Student: The target is a YfiR family protein from an Acidobacteriota bacterium: MLAVLSTSAPSAAQEVVEVTPEYRLKAEFIHNFIKFIEWPDGAGGGPLTICVAGQNPFGSTLTTQVEGDTVSGRPIALRVILEPEDGCHVVFVPRTSLGPQAYLRQAQGTPTLTVGEAPDFVTQGGIIGFSMEAERVRFTIDQAAAEKAGLKISSRLLTLARQPE

The starting minibinder is: EEEDEEELDAALSFLLMLSFERRLQRWRREAEEADDEEEVRRFRRRVRRNYRRPLDPLRFALGEEERERMRREYRRYVLDLLRALR

Predicted structure:
Amino acid sequence: MLAVLSTSAPSAAQEVVEVTPEYRLKAEFIHNFIKFIEWPDGAGGGPLTICVAGQNPFGSTLTTQVEGDTVSGRPIALRVILEPEDGCHVVFVPRTSLGPQAYLRQAQGTPTLTVGEAPDFVTQGGIIGFSMEAERVRFTIDQAAAEKAGLKISSRLLTLARQPE
Amino acid sequence: EEEDEEELDAALSFLLMLSFERRLQRWRREAEEADDEEEVRRFRRRVRRNYRRPLDPLRFALGEEERERMRREYRRYVLDLLRALR
């Protein structure tokens, strides 16, 4: 007799964690990054895809912000990825990621905007790094890295970025 | 240096306000395309509920003076948008 009774524990109730104001703001910044950055023509068909690595700190906020919007005629899609993948136009690597370098390696040689929160994200080869300065969200941009990826960044966005010292 | 922060606040305020305006206009167009009085009322409720929410995160972006200025501009924009509905 091989009846295995599966006592499934109630799936850990997905507690709806309210998205913090910090991540609501970062979602707005990411939405704006894609409005002020141009991907090369050969960056694939289909939607402009934002990939969030690992745990999604935005909840539904970023999805709701981009729903129904387009960039250069392309709809915007959001995906949560657990490992580096092809097909991402943006990869957001949250501070909870165990290894941002794997995502940076996957993005090498591709037109992928890498956005991260680790203090050394840009120095490790990322393109846009968020930081907190006096409790305010700021970001830095490595324009040379963006150009190497084939991404054109509007001068307007560059003037909003912090300059590295 | 304080002048640089003031200039950054203004530029960020402009960027964020533009984002909010684009989102409100997209919602308006969706409501108008539905051509349905209930969808217009739903749009009005949605706009009124979101009246404060875009402003809450601004404490993480802008100084108090620029937040107050943006609050006034956003409020004016929302009221004008609601008056323009049919």

Tutor: All structures and binding outcomes here are computed, not measured.

Student: Binder Leu16, in the first helix, rests against target Leu25. Should changing leucine 16 to phenylalanine worsen binding?

Tutor: No, it is predicted to bind better, and becomes the parent. The ring reaches target Glu28 and Phe29 as well as Leu25, probably covering more nonpolar surface. Binder Arg26 also gains a salt bridge to target Asp69.

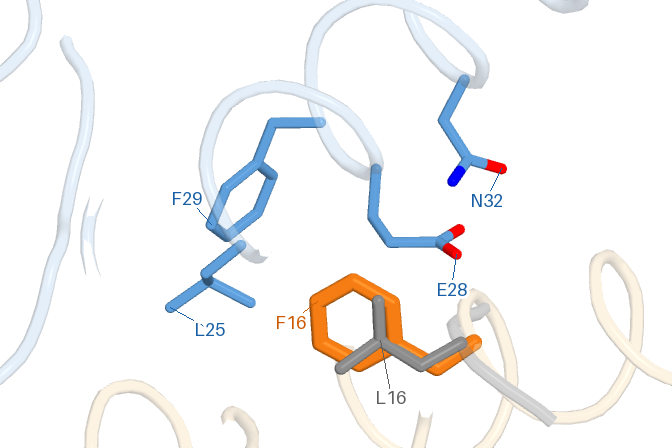
Leucine 16 to phenylalanine near target Leu25, Glu28 and Phe29, with the old side chain gray, the new orange and the target blue. Only one of the repeated predictions is pictured each time, with dashes for its possible hydrogen bonds; only those that persist from model to model count as bonds in the text.

Student: Binder Glu30 has no lasting target contact. What does glutamate 30 to arginine do to the complex?

Tutor: It strengthens it in the model, and is kept. Arg30 pairs with target Glu67, so swapping like charges for opposite ones plausibly helps. Binder Trp27 also meets target Thr64.

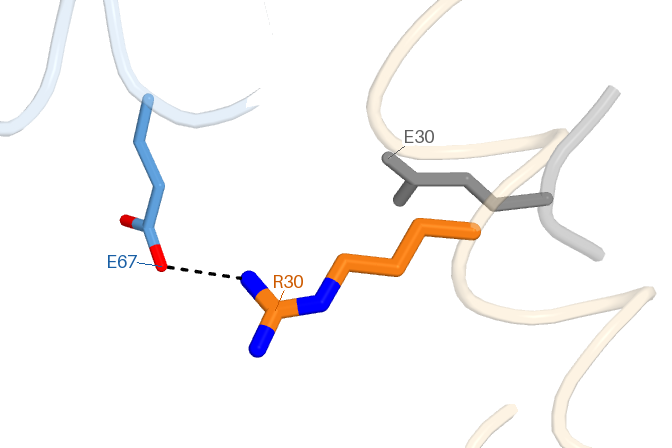
Glutamate 30 to arginine beside target Glu67.

Student: Binder Ala11 grazes target Leu160, Phe16 sits as described, and Arg23 pairs with target Glu28 and touches Gln65. Is a colleague right that alanine 11 to leucine, phenylalanine 16 to leucine and arginine 23 to glutamate together bind more poorly?

Tutor: Yes, far more poorly by prediction, with no reliable binding arrangement. Losing the ring and facing target Glu28 with another negative charge could both hurt, but the replacements cannot be separated.

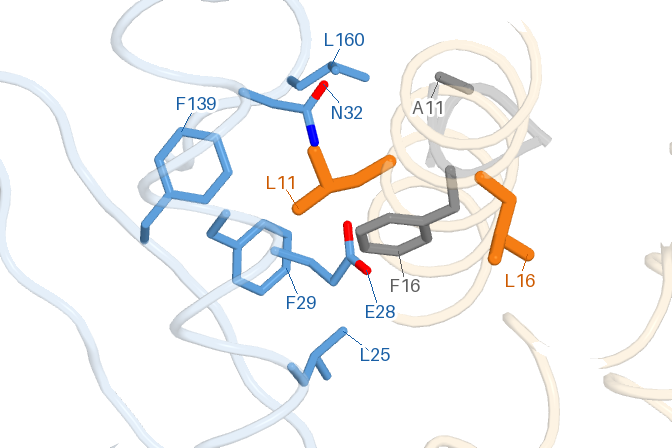
Phenylalanine 16 to leucine and alanine 11 to leucine, with target Leu25, Phe29 and Leu160.

Student: True or false: alanine 11 to asparagine, at that light contact with target Leu160, would boost affinity.

Tutor: False; predicted affinity stays about level, so the parent stands. Asn11 lies against target Leu160, while binder Trp27 loses target Thr64. This position seems to tolerate a modest polar side chain.

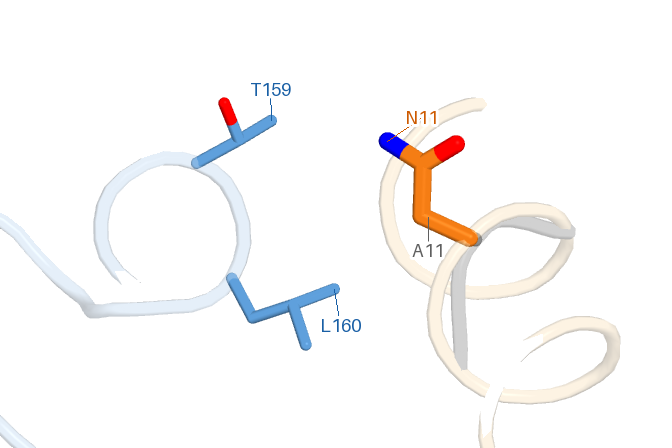
Alanine 11 to asparagine near target Thr159 and Leu160.

Student: Leu62, in a binder loop, just brushes target Arg136. Should leucine 62 to isoleucine bind worse than the parent?

Tutor: No, it should bind better, according to the model, and is carried forward. Ile62 also only brushes target Arg136, and binder Asp9 loses its salt bridge to target Arg138. The contacts do not explain the gain.

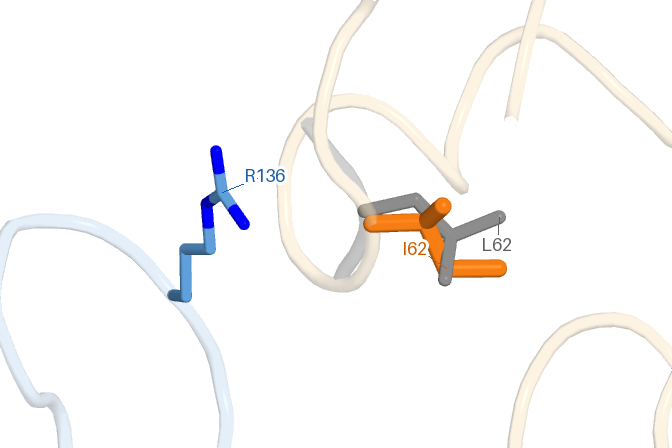
Leucine 62 to isoleucine beside target Arg136.

Student: Binder Gly63 also skims target Arg136. What does glycine 63 to alanine do?

Tutor: It greatly weakens the predicted complex, leaving no dependable placement. Glycine allows backbone angles that alanine disfavors, and this loop may need them.

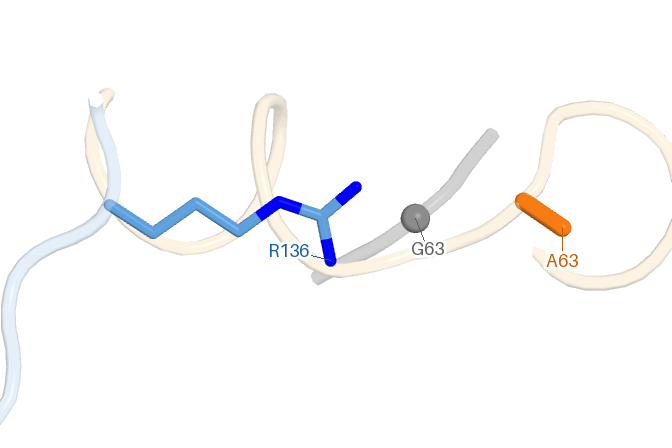
Glycine 63 to alanine near target Arg136, with the mutant superimposed on the parent.

Student: Binder Glu32 has no stable contact. In the second helix, Pro57 touches target Pro21, Arg24 and Leu25, while Phe60 touches Pro21 and hydrogen-bonds to Val137, backbone to backbone. Do glutamate 32 to alanine, proline 57 to alanine and phenylalanine 60 to leucine together bind more poorly?

Tutor: Yes, the prediction is far worse, with no convincing complex. Losing the proline's packing and rigidity may matter, though this mutant cannot assign blame.

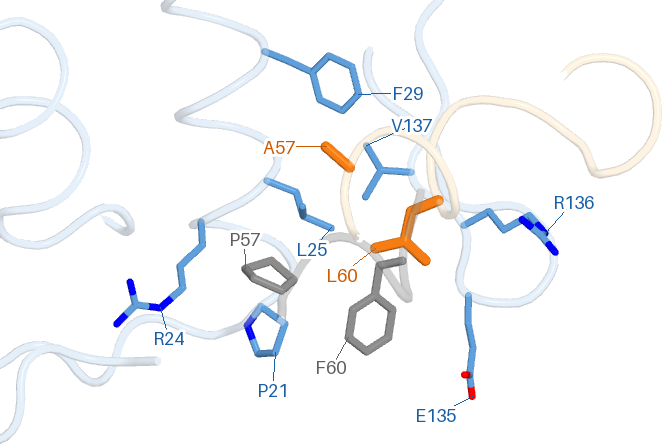
Phenylalanine 60 to leucine and proline 57 to alanine, with target Pro21, Arg24, Leu25 and Val137.

Student: Binder Leu15 contacts target Asn32, Phe36 and Leu160, Asp56 hardly reaches target Arg24, and Phe60 still sits on target Pro21. True or false: leucine 15 to methionine, aspartate 56 to glutamate and phenylalanine 60 to leucine would boost affinity.

Tutor: True, computed affinity rises, making this the parent. Met15 trades target Leu160 for Phe29, the longer Glu56 forms a salt bridge with target Arg24, and Leu60 adds target Glu22 while keeping its backbone bond. Binder Arg53 also hydrogen-bonds to target Arg24 through backbone. No replacement earns sole credit, but leucine is acceptable at 60 here, making Pro57 a likelier explanation for the previous loss.

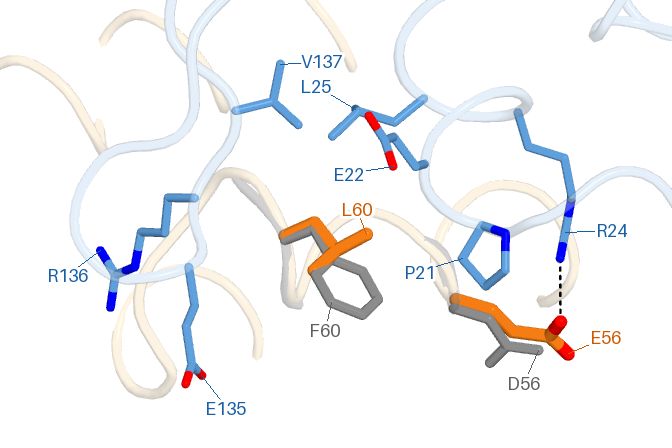
Phenylalanine 60 to leucine and aspartate 56 to glutamate, with target Pro21, Glu22, Arg24 and Val137.

Student: Binder Phe14 grazes target Arg156, while Phe43 and Pro54 make no persistent contact. Should phenylalanine 14 to glutamate, phenylalanine 43 to asparagine and proline 54 to glutamate bind worse?

Tutor: Yes, worse than the parent in the prediction. Glu14 gains a salt bridge to target Arg156, and the other two remain out of contact. The contacts do not account for the drop; perhaps the binder's own fold suffers.

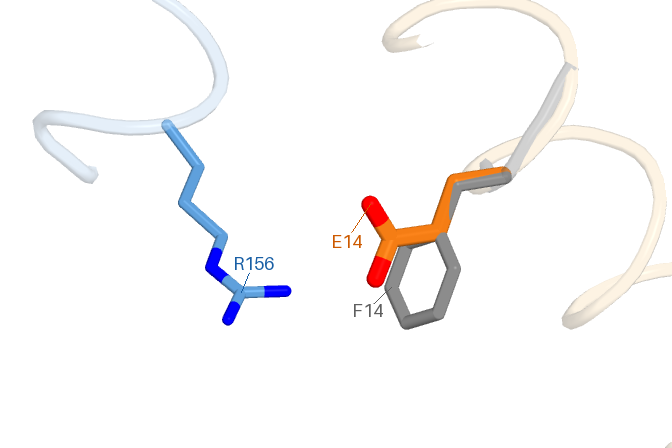
Phenylalanine 14 to glutamate beside target Arg156.

Student: Binder Met15 touches target Phe29, Asn32 and Phe36, Arg53 lies against target Arg24, and Leu60 against target Pro21 and Glu22. What do methionine 15 to leucine, arginine 53 to serine and leucine 60 to valine do?

Tutor: They sharply weaken the modelled complex, which has no trustworthy arrangement. Leu15 served in earlier parents, so I suspect the shorter side chains at 53 or 60.

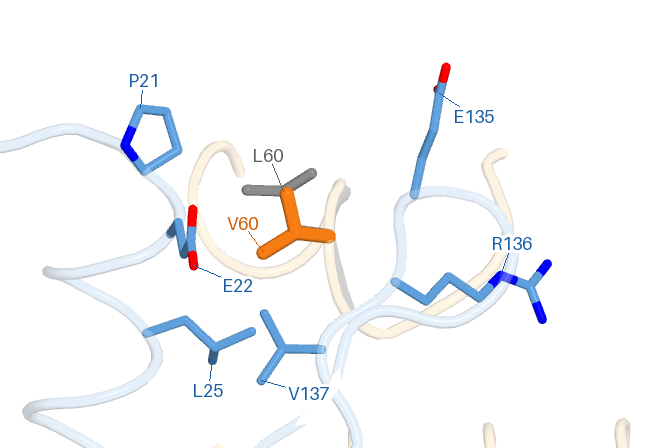
Leucine 60 to valine near target Pro21, Glu22 and Val137.

Student: Binder Ser19 hydrogen-bonds to target Asn32. Is it true that serine 19 to alanine binds more poorly?

Tutor: No, predicted binding is comparable, and the parent stays. Ala19 loses the bond and only brushes target Asn32, suggesting that the hydroxyl contributes little.

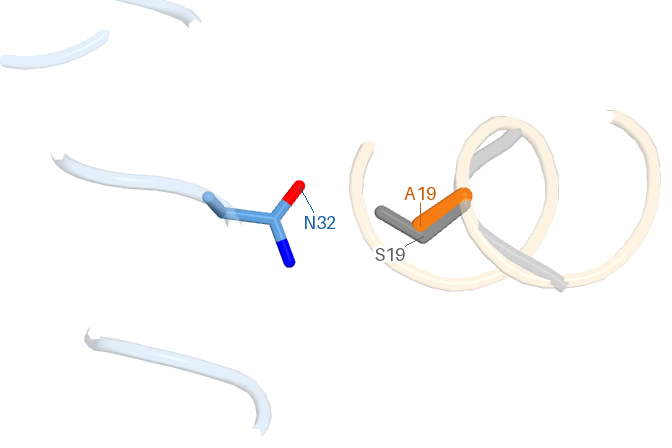
Serine 19 to alanine beside target Asn32.

Student: Binder Ala11 is still near target Leu160, Arg23 paired with Glu28, and Leu60 on Pro21. True or false: alanine 11 to lysine, arginine 23 to lysine and leucine 60 to valine would raise affinity.

Tutor: False; expected affinity falls steeply, and no clear placement emerges. Valine at 60 again accompanies a large loss, perhaps because it branches close to the bonded backbone, but either lysine could be responsible.

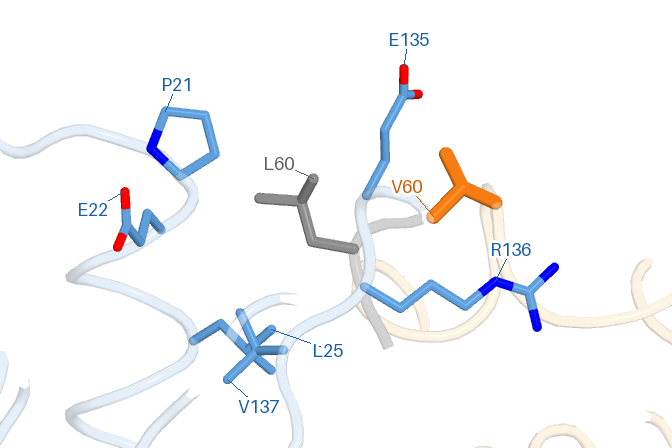
Leucine 60 to valine near target Pro21, Glu22 and Val137, with the mutant superimposed on the parent.

Student: In the current parent, binder Gly63 still skims target Arg136. Should glycine 63 to alanine bind worse here?

Tutor: Yes, far worse by prediction. The binder shifts, Ala63 has no lasting contact, and binder Arg53 loses its hydrogen bond to target Arg24. This again suggests the loop's shape depends on glycine.

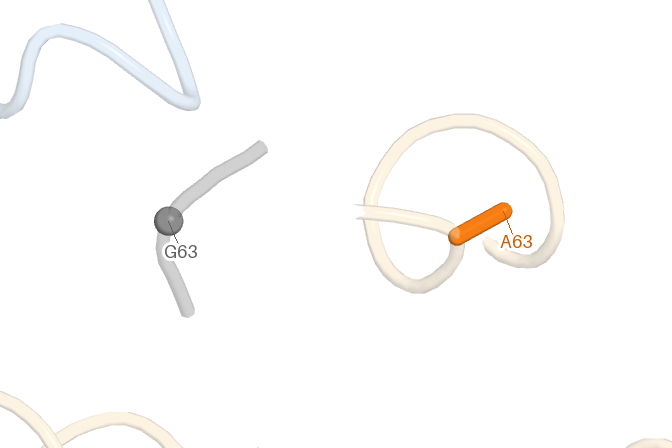
Glycine 63 to alanine with the two designs superimposed, and no target residue near enough to draw.

Student: Binder Leu12 nestles against target Phe29 and Leu160, while Ala11 and Ile62 graze target Leu160 and Arg136, respectively. What do alanine 11 to glycine, leucine 12 to tyrosine and isoleucine 62 to proline do?

Tutor: They weaken the computed complex greatly, leaving its arrangement uncertain. Glycine could loosen the helix, tyrosine crowd the nonpolar patch, or proline distort the loop; none is isolated.

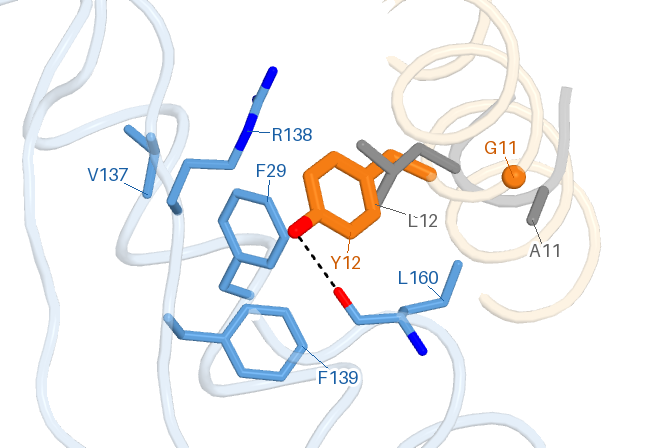
Leucine 12 to tyrosine and alanine 11 to glycine, with target Phe29, Phe139 and Leu160.

Student: Binder Arg53 touches and hydrogen-bonds to target Arg24, despite their like charges. Is it true that arginine 53 to leucine binds more poorly?

Tutor: Yes, much more poorly in the model. Leu53 touches target Arg24, Leu25 and Glu28, but the binder moves. Despite new salt bridges to target Arg136 and Arg138, it loses the contacts of binder Phe20 with target Glu28, Glu56 with Arg24, and Pro57 with Pro21. Arg53 apparently helps hold the binder in register.

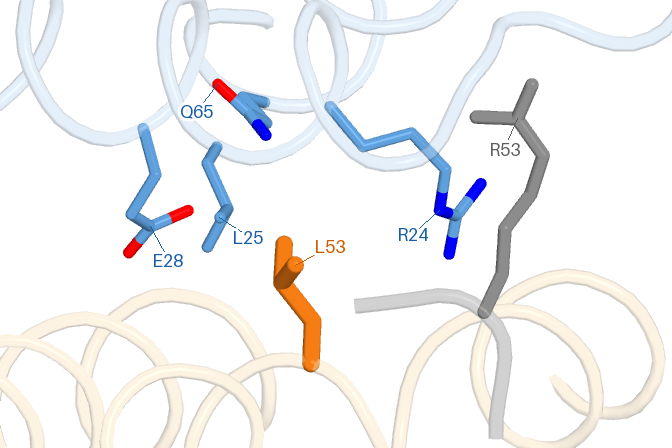
Arginine 53 to leucine with the two designs superimposed, near target Arg24, Leu25, Glu28 and Gln65.

Student: Which design is best overall?

Tutor: The parent carrying Met15, Phe16, Arg30, Glu56, Leu60 and Ile62, predicted to bind far better than the start: EEEDEEELDAALSFMFMLSFERRLQRWRRRAEEADDEEEVRRFRRRVRRNYRRPLEPLRLAIGEEERERMRREYRRYVLDLLRALR

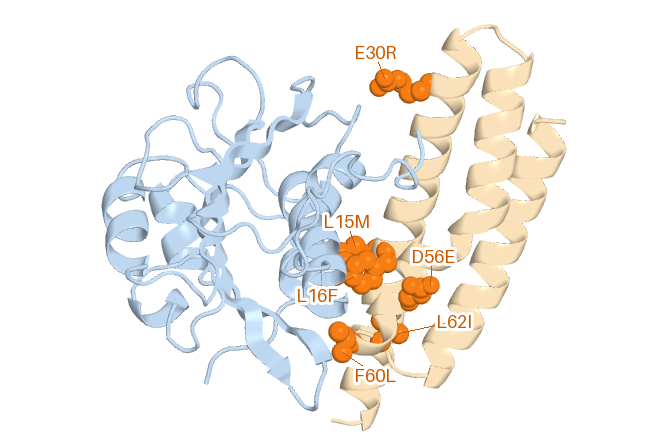
The final complex, with the target pale blue, the binder pale orange and replaced side chains as orange spheres.

Student: What does this target want from a binder?

Tutor: The predictions favor nonpolar side chains at binder positions 8, 12, 15 and 16, covering target Leu25, Phe29, Phe36 and Leu160, with phenylalanine preferred to leucine at 16. Binder Pro57, Leu60 and Ala61 cover target Pro21 and Leu25, and the last two hydrogen-bond through backbone to target Val137 and Arg138.

Around these, complementary charges recur: binder Glu5, Asp9 and Glu56 meet target arginines, while binder Arg23 and Arg26 meet target Glu28 and Asp69. Arg30 is favored too, although its salt bridge is not among the final contacts. Binder positions 11 and 19 accept modest changes.

The predictions argue for keeping Arg53 and Gly63, avoiding leucine and alanine there, respectively. Valine at 60, alanine at 57 and replacements of Arg23 are suspect, though seen only in combinations.